# Mutating an antibody Fv against catechol 2,3-dioxygenase

## The starting design

The starting design was an antibody Fv, a pair of heavy and light variable domains, modelled against a catechol 2,3-dioxygenase sequence from Geodermatophilus.

Target: MDVAVVSVPVSDQEAAVRFWTGTAGLQVLADAEFAPGVRWVQVGVLGAATSLSLVTWFERMPPGSLQGVVFEVDDVDAAYARLSAAGLRFEGPLTTEAWGRQAVFRDPDGNGFVLSGRAPR

Starting Fv: VH: EVQLVESGGGLVQPGRSLRLSCAASGFTLSYFQMHWVRQAPGKGLEWVSGILDSRGKTDYADSVKGRFTISRDNAKNSLYLQMNSLRAEDTALYYCAKVRVDFYTRSVFMKYWGQGTLVTVSS VL: DIQMTQSPSSLSASVGDRVTITCRASQSIRKYLNWFQHKPGKAPKLLIYGASNLESGVPSRFSGSGSGTDFTLTISSLQPEDFATYYCQQTATSGSWTFGQGTKLEIK

Residues are numbered sequentially along each chain, not by an antibody convention. Every structure and every effect on binding described here came from computation, not experiment.

The heavy chain supplied most of the interface. In CDR-H3, heavy Phe103 lay against an aromatic patch formed by target Phe34, Trp40, Trp57 and Phe58, flanked by heavy Val101 and Arg106. Heavy Lys98 and Tyr112 made polar contacts with target Glu59. CDR-H1 and CDR-H2 reached target Ser11, while light Tyr32 rested on target Pro36.

Each design was compared with the parent sequence, meaning the best design up to that point.

## Design 1: heavy R55K and F103V

Heavy Arg55, in CDR-H2, grazed target Glu14, and heavy Phe103 occupied the aromatic patch. Together, R55K and F103V left the predicted stability of the complex about unchanged, and neither was kept. Lys55 only brushed target Asp12 and Glu14. The smaller Val103 lost target Phe58 but still reached the rest of the patch, and a new contact between heavy Phe32 and target Trp57 may have compensated.

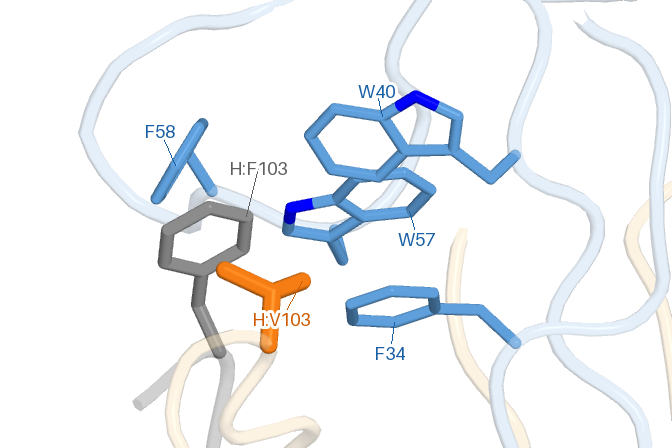
Heavy F103V beside target Phe34, Trp40, Trp57 and Phe58, with the old side chain gray, the new one orange and target residues blue. Each close-up shows one of several predicted models, with close polar atoms joined by dashes; the description keeps to bonds found in a majority of the models.

## Design 2: heavy Y31H and light Y32V

Heavy Tyr31 contacted target Ser11 and Pro63, and light Tyr32 covered target Pro36. Set against the parent sequence, the double mutant was indistinguishable in predicted binding and was not adopted. His31 retained only Ser11, and Val32 had no persistent partner. Heavy Val108 settled against target Ala35, perhaps offsetting these losses.

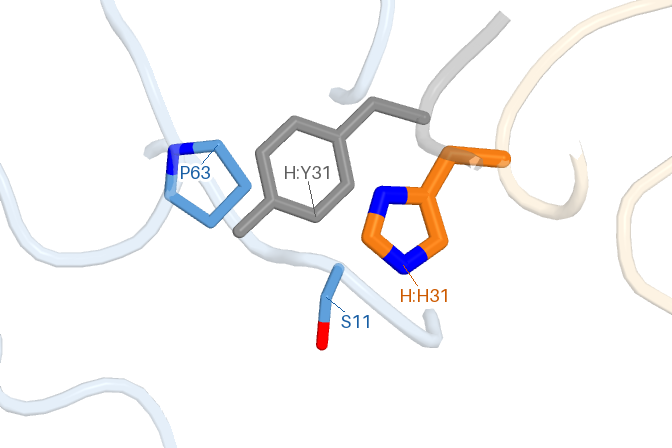
Heavy Y31H with target Ser11 and Pro63.

## Design 3: heavy L52T and K98P

Heavy Leu52 skimmed target Gly37, while heavy Lys98 formed a salt bridge with target Glu59. After L52T and K98P, the computed affinity was about the same, so the parent sequence stood. Neither new residue held a lasting contact, and heavy Phe32 lost Glu59 too. The salt bridge seemed dispensable, possibly because pairing charges near water barely repays the cost of desolvating them.

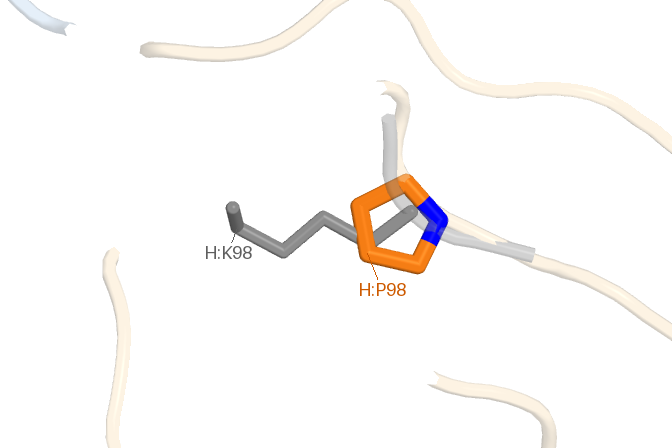
Heavy K98P, with the old binder laid onto the new pose and no target residue near enough to draw.

## Design 4: heavy F32S

Heavy Phe32, in CDR-H1, leaned on target Glu59. The F32S design was expected to bind about as avidly as the parent sequence and was set aside. Ser32 made no regular contact, but heavy Tyr112 moved against Glu59. The lost ring had probably contributed little beside this charged residue.

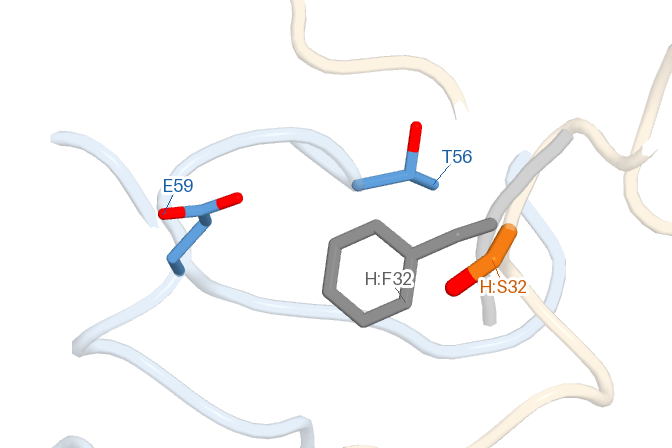
Heavy F32S with target Thr56 and Glu59.

## Design 5: heavy R106F and light S94H

Heavy Arg106 lay against target Phe34, and light Ser94, in CDR-L3, just reached target Gly37. With R106F and S94H, the Fv was a looser predicted binder than the parent sequence, which was retained. No reliable binding arrangement emerged, so there were no contacts to show which new ring was responsible.

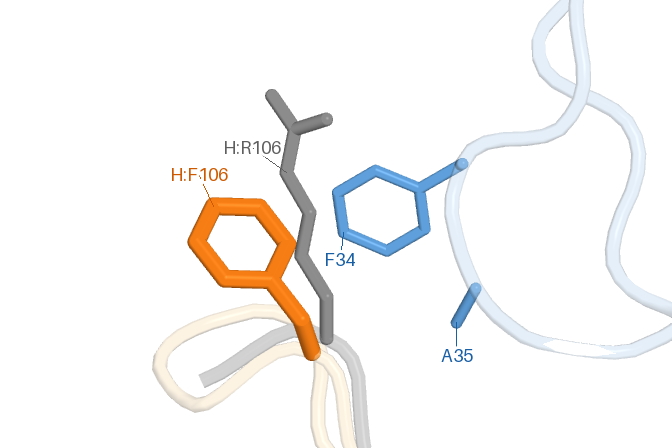
Heavy R106F with target Phe34 and Ala35.

## Design 6: heavy S54G and F103L

Heavy Ser54 hydrogen-bonded to the backbone of target Ser11, and heavy Phe103 spanned the aromatic patch. Given S54G and F103L, the Fv was predicted to bind less strongly, and both were dropped. Its placement on the target became uncertain. Losing the hydrogen bond or changing the shape at position 103 could have mattered, although valine had been tolerated there in design 1.

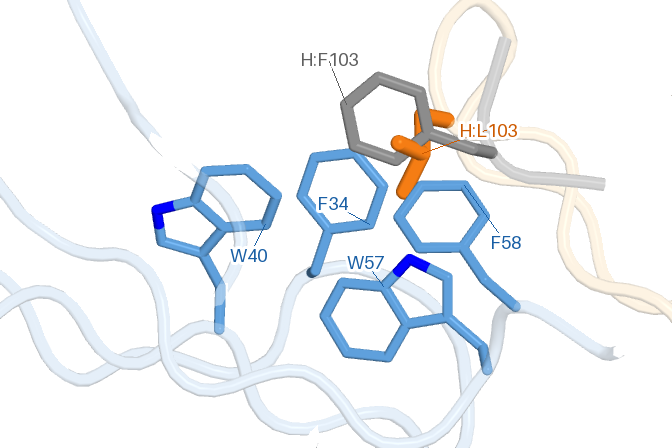
Heavy F103L with target Phe34, Trp40, Trp57 and Phe58.

## Design 7: heavy V108W and light A92L

Heavy Val108 lightly touched target Ala35, Pro36 and Val38, and light Ala92 grazed Pro36. V108W with A92L destabilized the modelled complex and was discarded. The Fv found no well-defined pose. Both mutations added bulk near the same target turn, so crowding was a plausible cause.

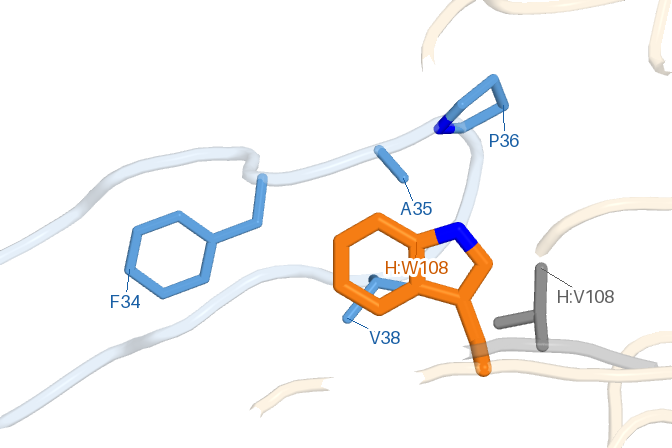
Heavy V108W with target Phe34, Ala35, Pro36 and Val38.

## Design 8: heavy R55K and light A92G

Heavy Arg55 and light Ala92 had only glancing contacts, with target Glu14 and Pro36 respectively. The R55K and A92G design proved superior in predicted binding and became the parent sequence. Lys55 formed a salt bridge with target Asp12, while Gly92 still just reached Pro36. The charge pair may have helped, as may extra room or flexibility in CDR-L3. R55K had made no such bridge in design 1, and neither mutation was tested alone.

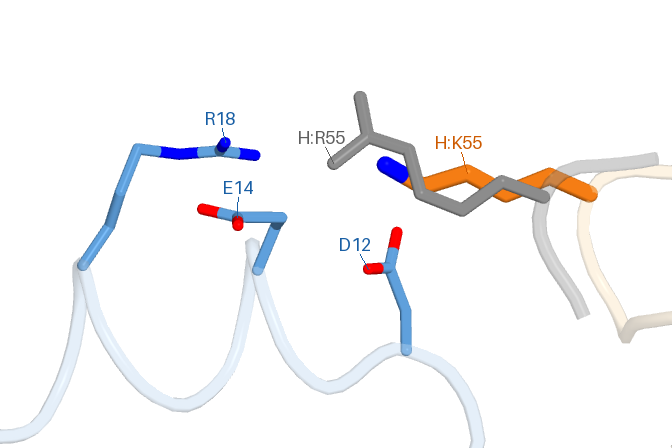
Heavy R55K with target Asp12, Glu14 and Arg18.

## Design 9: heavy Y112F and light G92L

Heavy Tyr112 lay against target Glu59 and hydrogen-bonded to it, while light Gly92 skirted target Pro36. After Y112F and G92L, the predicted affinity was much lower, and neither was kept. No dependable pose remained. Phenylalanine lacks the hydroxyl that can bond to a carboxylate, but leucine at light 92 had also accompanied the loss in design 7, so either could have been at fault.

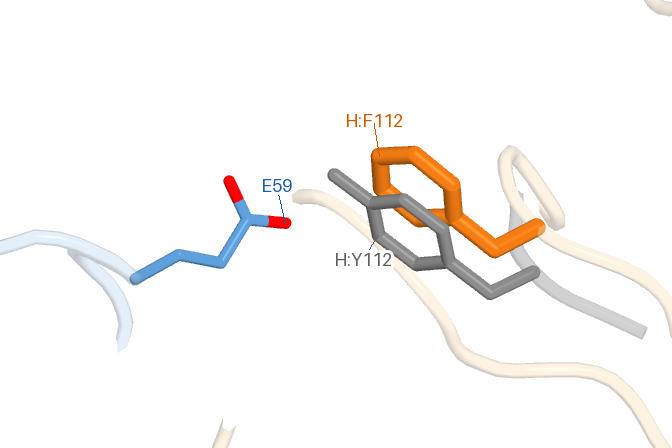
Heavy Y112F with target Glu59.

## Design 10: heavy F103L and R106N

Heavy Phe103 now contacted target Phe34, Trp40 and Phe58, and heavy Arg106 shared Phe34. With F103L and R106N, the Fv was expected to bind far less avidly than the parent sequence, which stayed in place. The complex could not be modelled with confidence. Changing both residues may have undermined the hold on Phe34, though their effects could not be separated.

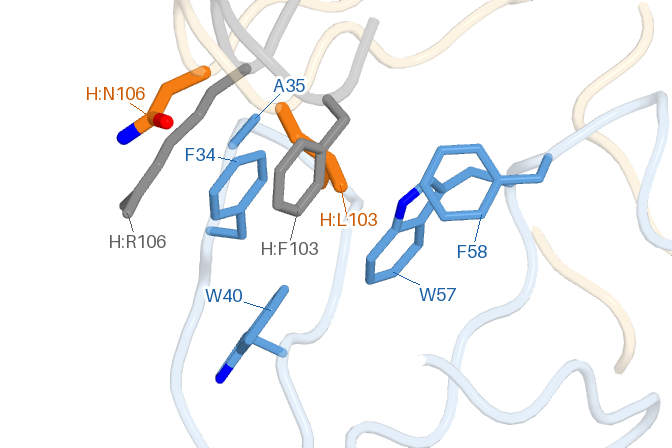
Heavy F103L and R106N with target Phe34, Ala35, Trp40, Trp57 and Phe58.

## Design 11: heavy R106L and light T93I

Heavy Arg106 bordered target Phe34, and light Thr93 brushed target Pro36. R106L with T93I gave a much looser predicted binder and was rejected. Without a trustworthy pose, the cause remained open. Making both positions more hydrophobic was evidently not enough to suit this nonpolar surface.

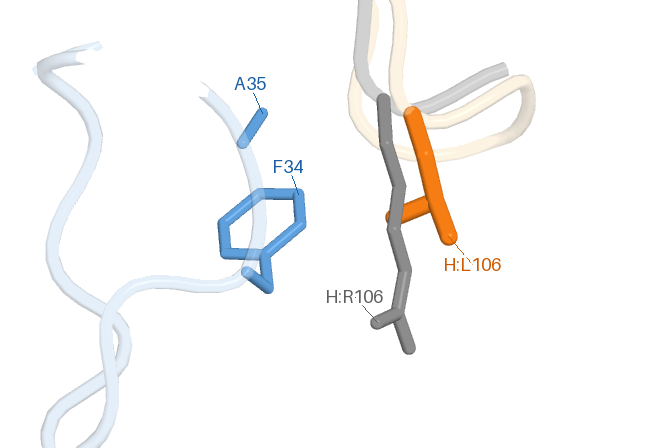
Heavy R106L with target Phe34 and Ala35.

## Design 12: heavy Y31H

Heavy Tyr31 still sat against target Ser11 and Pro63. Carrying Y31H alone, the Fv was predicted to bind about as strongly, and the parent sequence was retained. His31 kept Pro63 this time, whereas in design 2 it had kept Ser11. Neither contact appeared decisive.

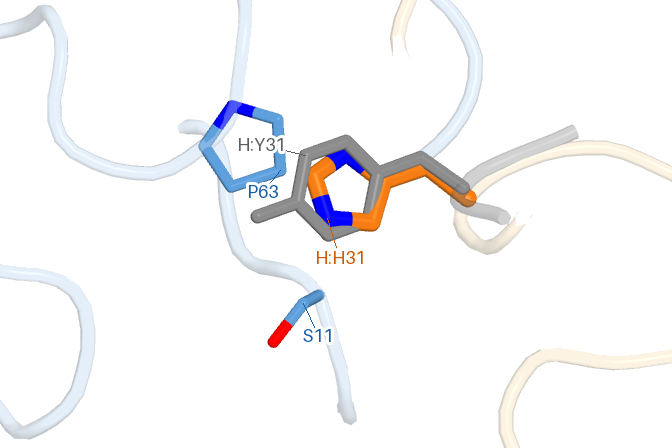
Heavy Y31H with target Ser11 and Pro63.

## Design 13: light Y32P

Light Tyr32, in CDR-L1, lay over target Pro36. Y32P destabilized the predicted complex and was not carried forward. Pro32 made no sustained contact, and light Arg30 lost a salt bridge to target Glu33 that the parent sequence had made. Heavy Gln33 and Leu52 engaged Pro36, but heavy Val101 and Phe103 lost target Phe34. The tyrosine had probably helped to position the Fv.

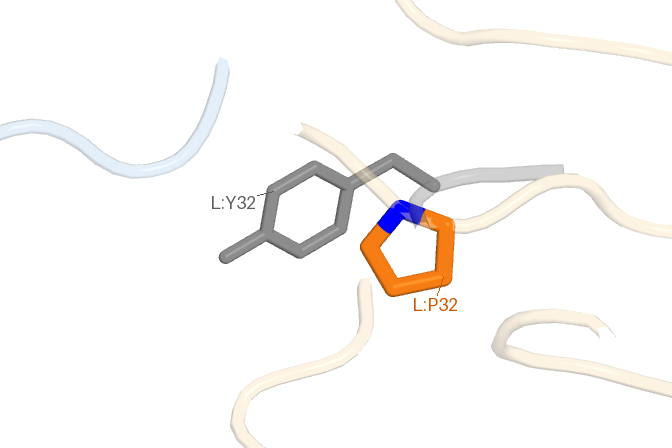
Light Y32P, with the old binder laid onto the new pose and no target residue close enough to show.

## Design 14: light Y32L

Leucine next replaced the same light Tyr32 over target Pro36. Compared with the parent sequence, Y32L was inferior in computed binding and was dropped. Leu32 still contacted Pro36, yet the bridge from light Arg30 to target Glu33 again vanished, and heavy Lys55 approached the like-charged target Arg18. Tyrosine may have mattered chiefly by supporting that bridge. This would fit the tolerance of valine in design 2, whose parent lacked the bridge.

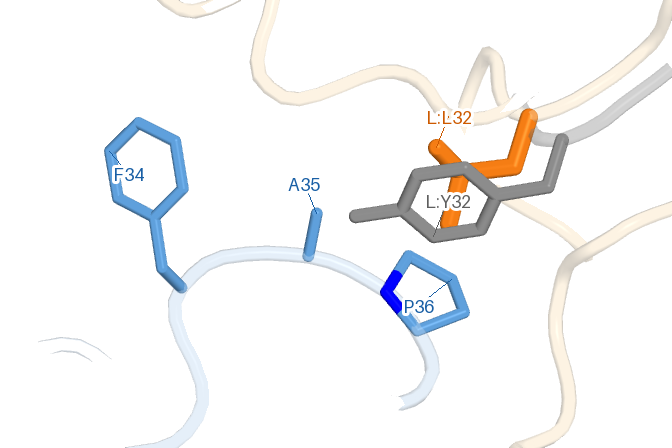
Light Y32L with target Phe34, Ala35 and Pro36.

## Design 15: heavy F103H

Heavy Phe103 rested against target Phe34, Trp40 and Phe58. After F103H alone, the predicted affinity was much higher, and this design became the parent sequence. His103 preserved those contacts and also lay against target Trp57, forming a hydrogen bond with it. The likely advantage was that imidazole combines a flat aromatic face with hydrogen-bonding nitrogens, which phenylalanine, valine and leucine all lack.

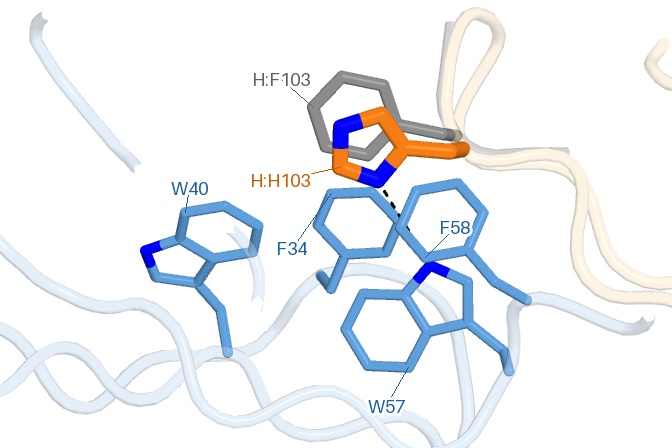
Heavy F103H with target Phe34, Trp40, Trp57 and Phe58.

## Design 16: heavy V108A

Heavy Val108 made only slight contact with target Ala35, Pro36 and Val38. The V108A design was expected to bind about as avidly as the parent sequence and was not adopted. Ala108 had no consistent partner, while heavy Lys55 drew against target Asp12. The valine had probably added little.

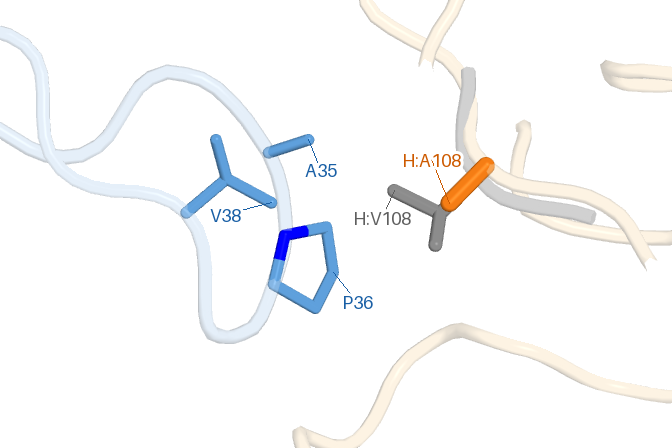
Heavy V108A with target Ala35, Pro36 and Val38.

## Design 17: heavy S54F and R106P

Heavy Ser54 bonded to the backbone of target Ser11, and heavy Arg106 adjoined target Phe34. S54F with R106P produced a tighter predicted binder, and both were kept. Phe54 exchanged the hydrogen bond for packing against target Ser11 and Asp12. Pro106 covered target Phe34 and Ala35, although heavy Val101 lost Phe34. Proline may have stiffened CDR-H3 in a way that phenylalanine, asparagine and leucine could not, but the gain could equally have come from Phe54.

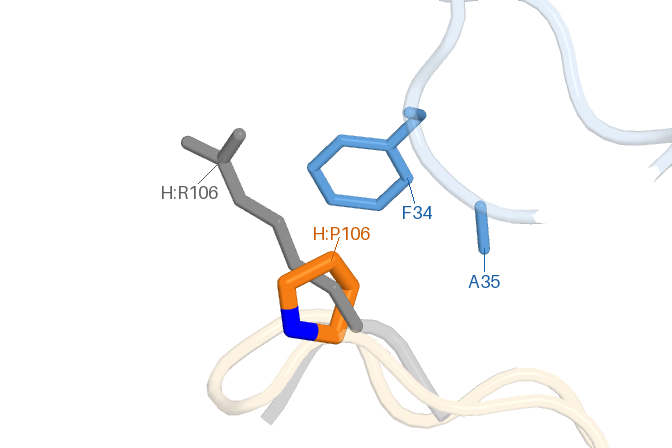
Heavy R106P with target Phe34 and Ala35.

## The resulting Fv

Design 17 was the best overall, carrying heavy S54F, R55K, F103H and R106P with light A92G. It was predicted to bind far better than the starting design, through a confidently modelled interface. Heavy Lys55 now lay against target Asp12 and formed its salt bridge with target Glu14.

Final Fv: VH: EVQLVESGGGLVQPGRSLRLSCAASGFTLSYFQMHWVRQAPGKGLEWVSGILDFKGKTDYADSVKGRFTISRDNAKNSLYLQMNSLRAEDTALYYCAKVRVDHYTPSVFMKYWGQGTLVTVSS VL: DIQMTQSPSSLSASVGDRVTITCRASQSIRKYLNWFQHKPGKAPKLLIYGASNLESGVPSRFSGSGSGTDFTLTISSLQPEDFATYYCQQTGTSGSWTFGQGTKLEIK

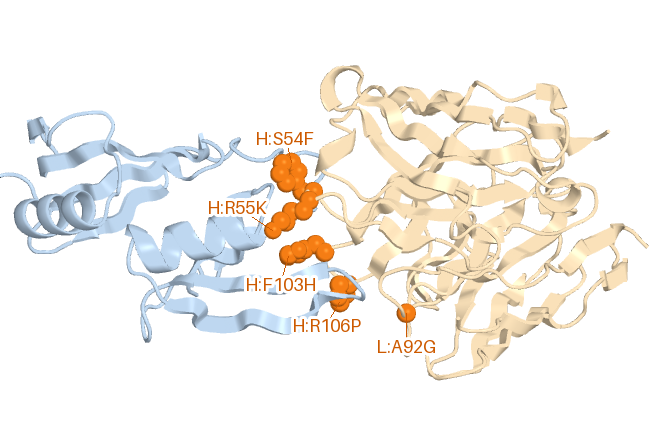
The whole final complex, with the target pale blue, the Fv pale orange and side chains differing from the start as orange spheres.

## What the predictions favored against this target

The clearest preference was for histidine at heavy 103, a ring able both to pack among target Phe34, Trp40, Trp57 and Phe58 and to hydrogen-bond to Trp57. Nonpolar heavy Val101 and Pro106 extended this core to target Val38 and Ala35. The predictions also favored tyrosine at light 32, over target Pro36, with light Arg30 paired to target Glu33.

Near target Ser11, Asp12 and Glu14, the favored design placed phenylalanine at heavy 54 and a positive lysine at heavy 55, though each arrived with another mutation. At target Glu59, heavy Tyr112 was the prudent residue to keep, whereas heavy Phe32 and Lys98 appeared replaceable. Heavy 31 tolerated histidine, and heavy 108 tolerated alanine.

The predictions argued against proline or leucine at light 32. On evidence from paired mutations only, they also disfavored leucine at heavy 103, phenylalanine, asparagine or leucine at heavy 106, and added bulk at heavy 108 or light 92 to 94. Around target Pro36 and Gly37, those latter positions seemed best kept small.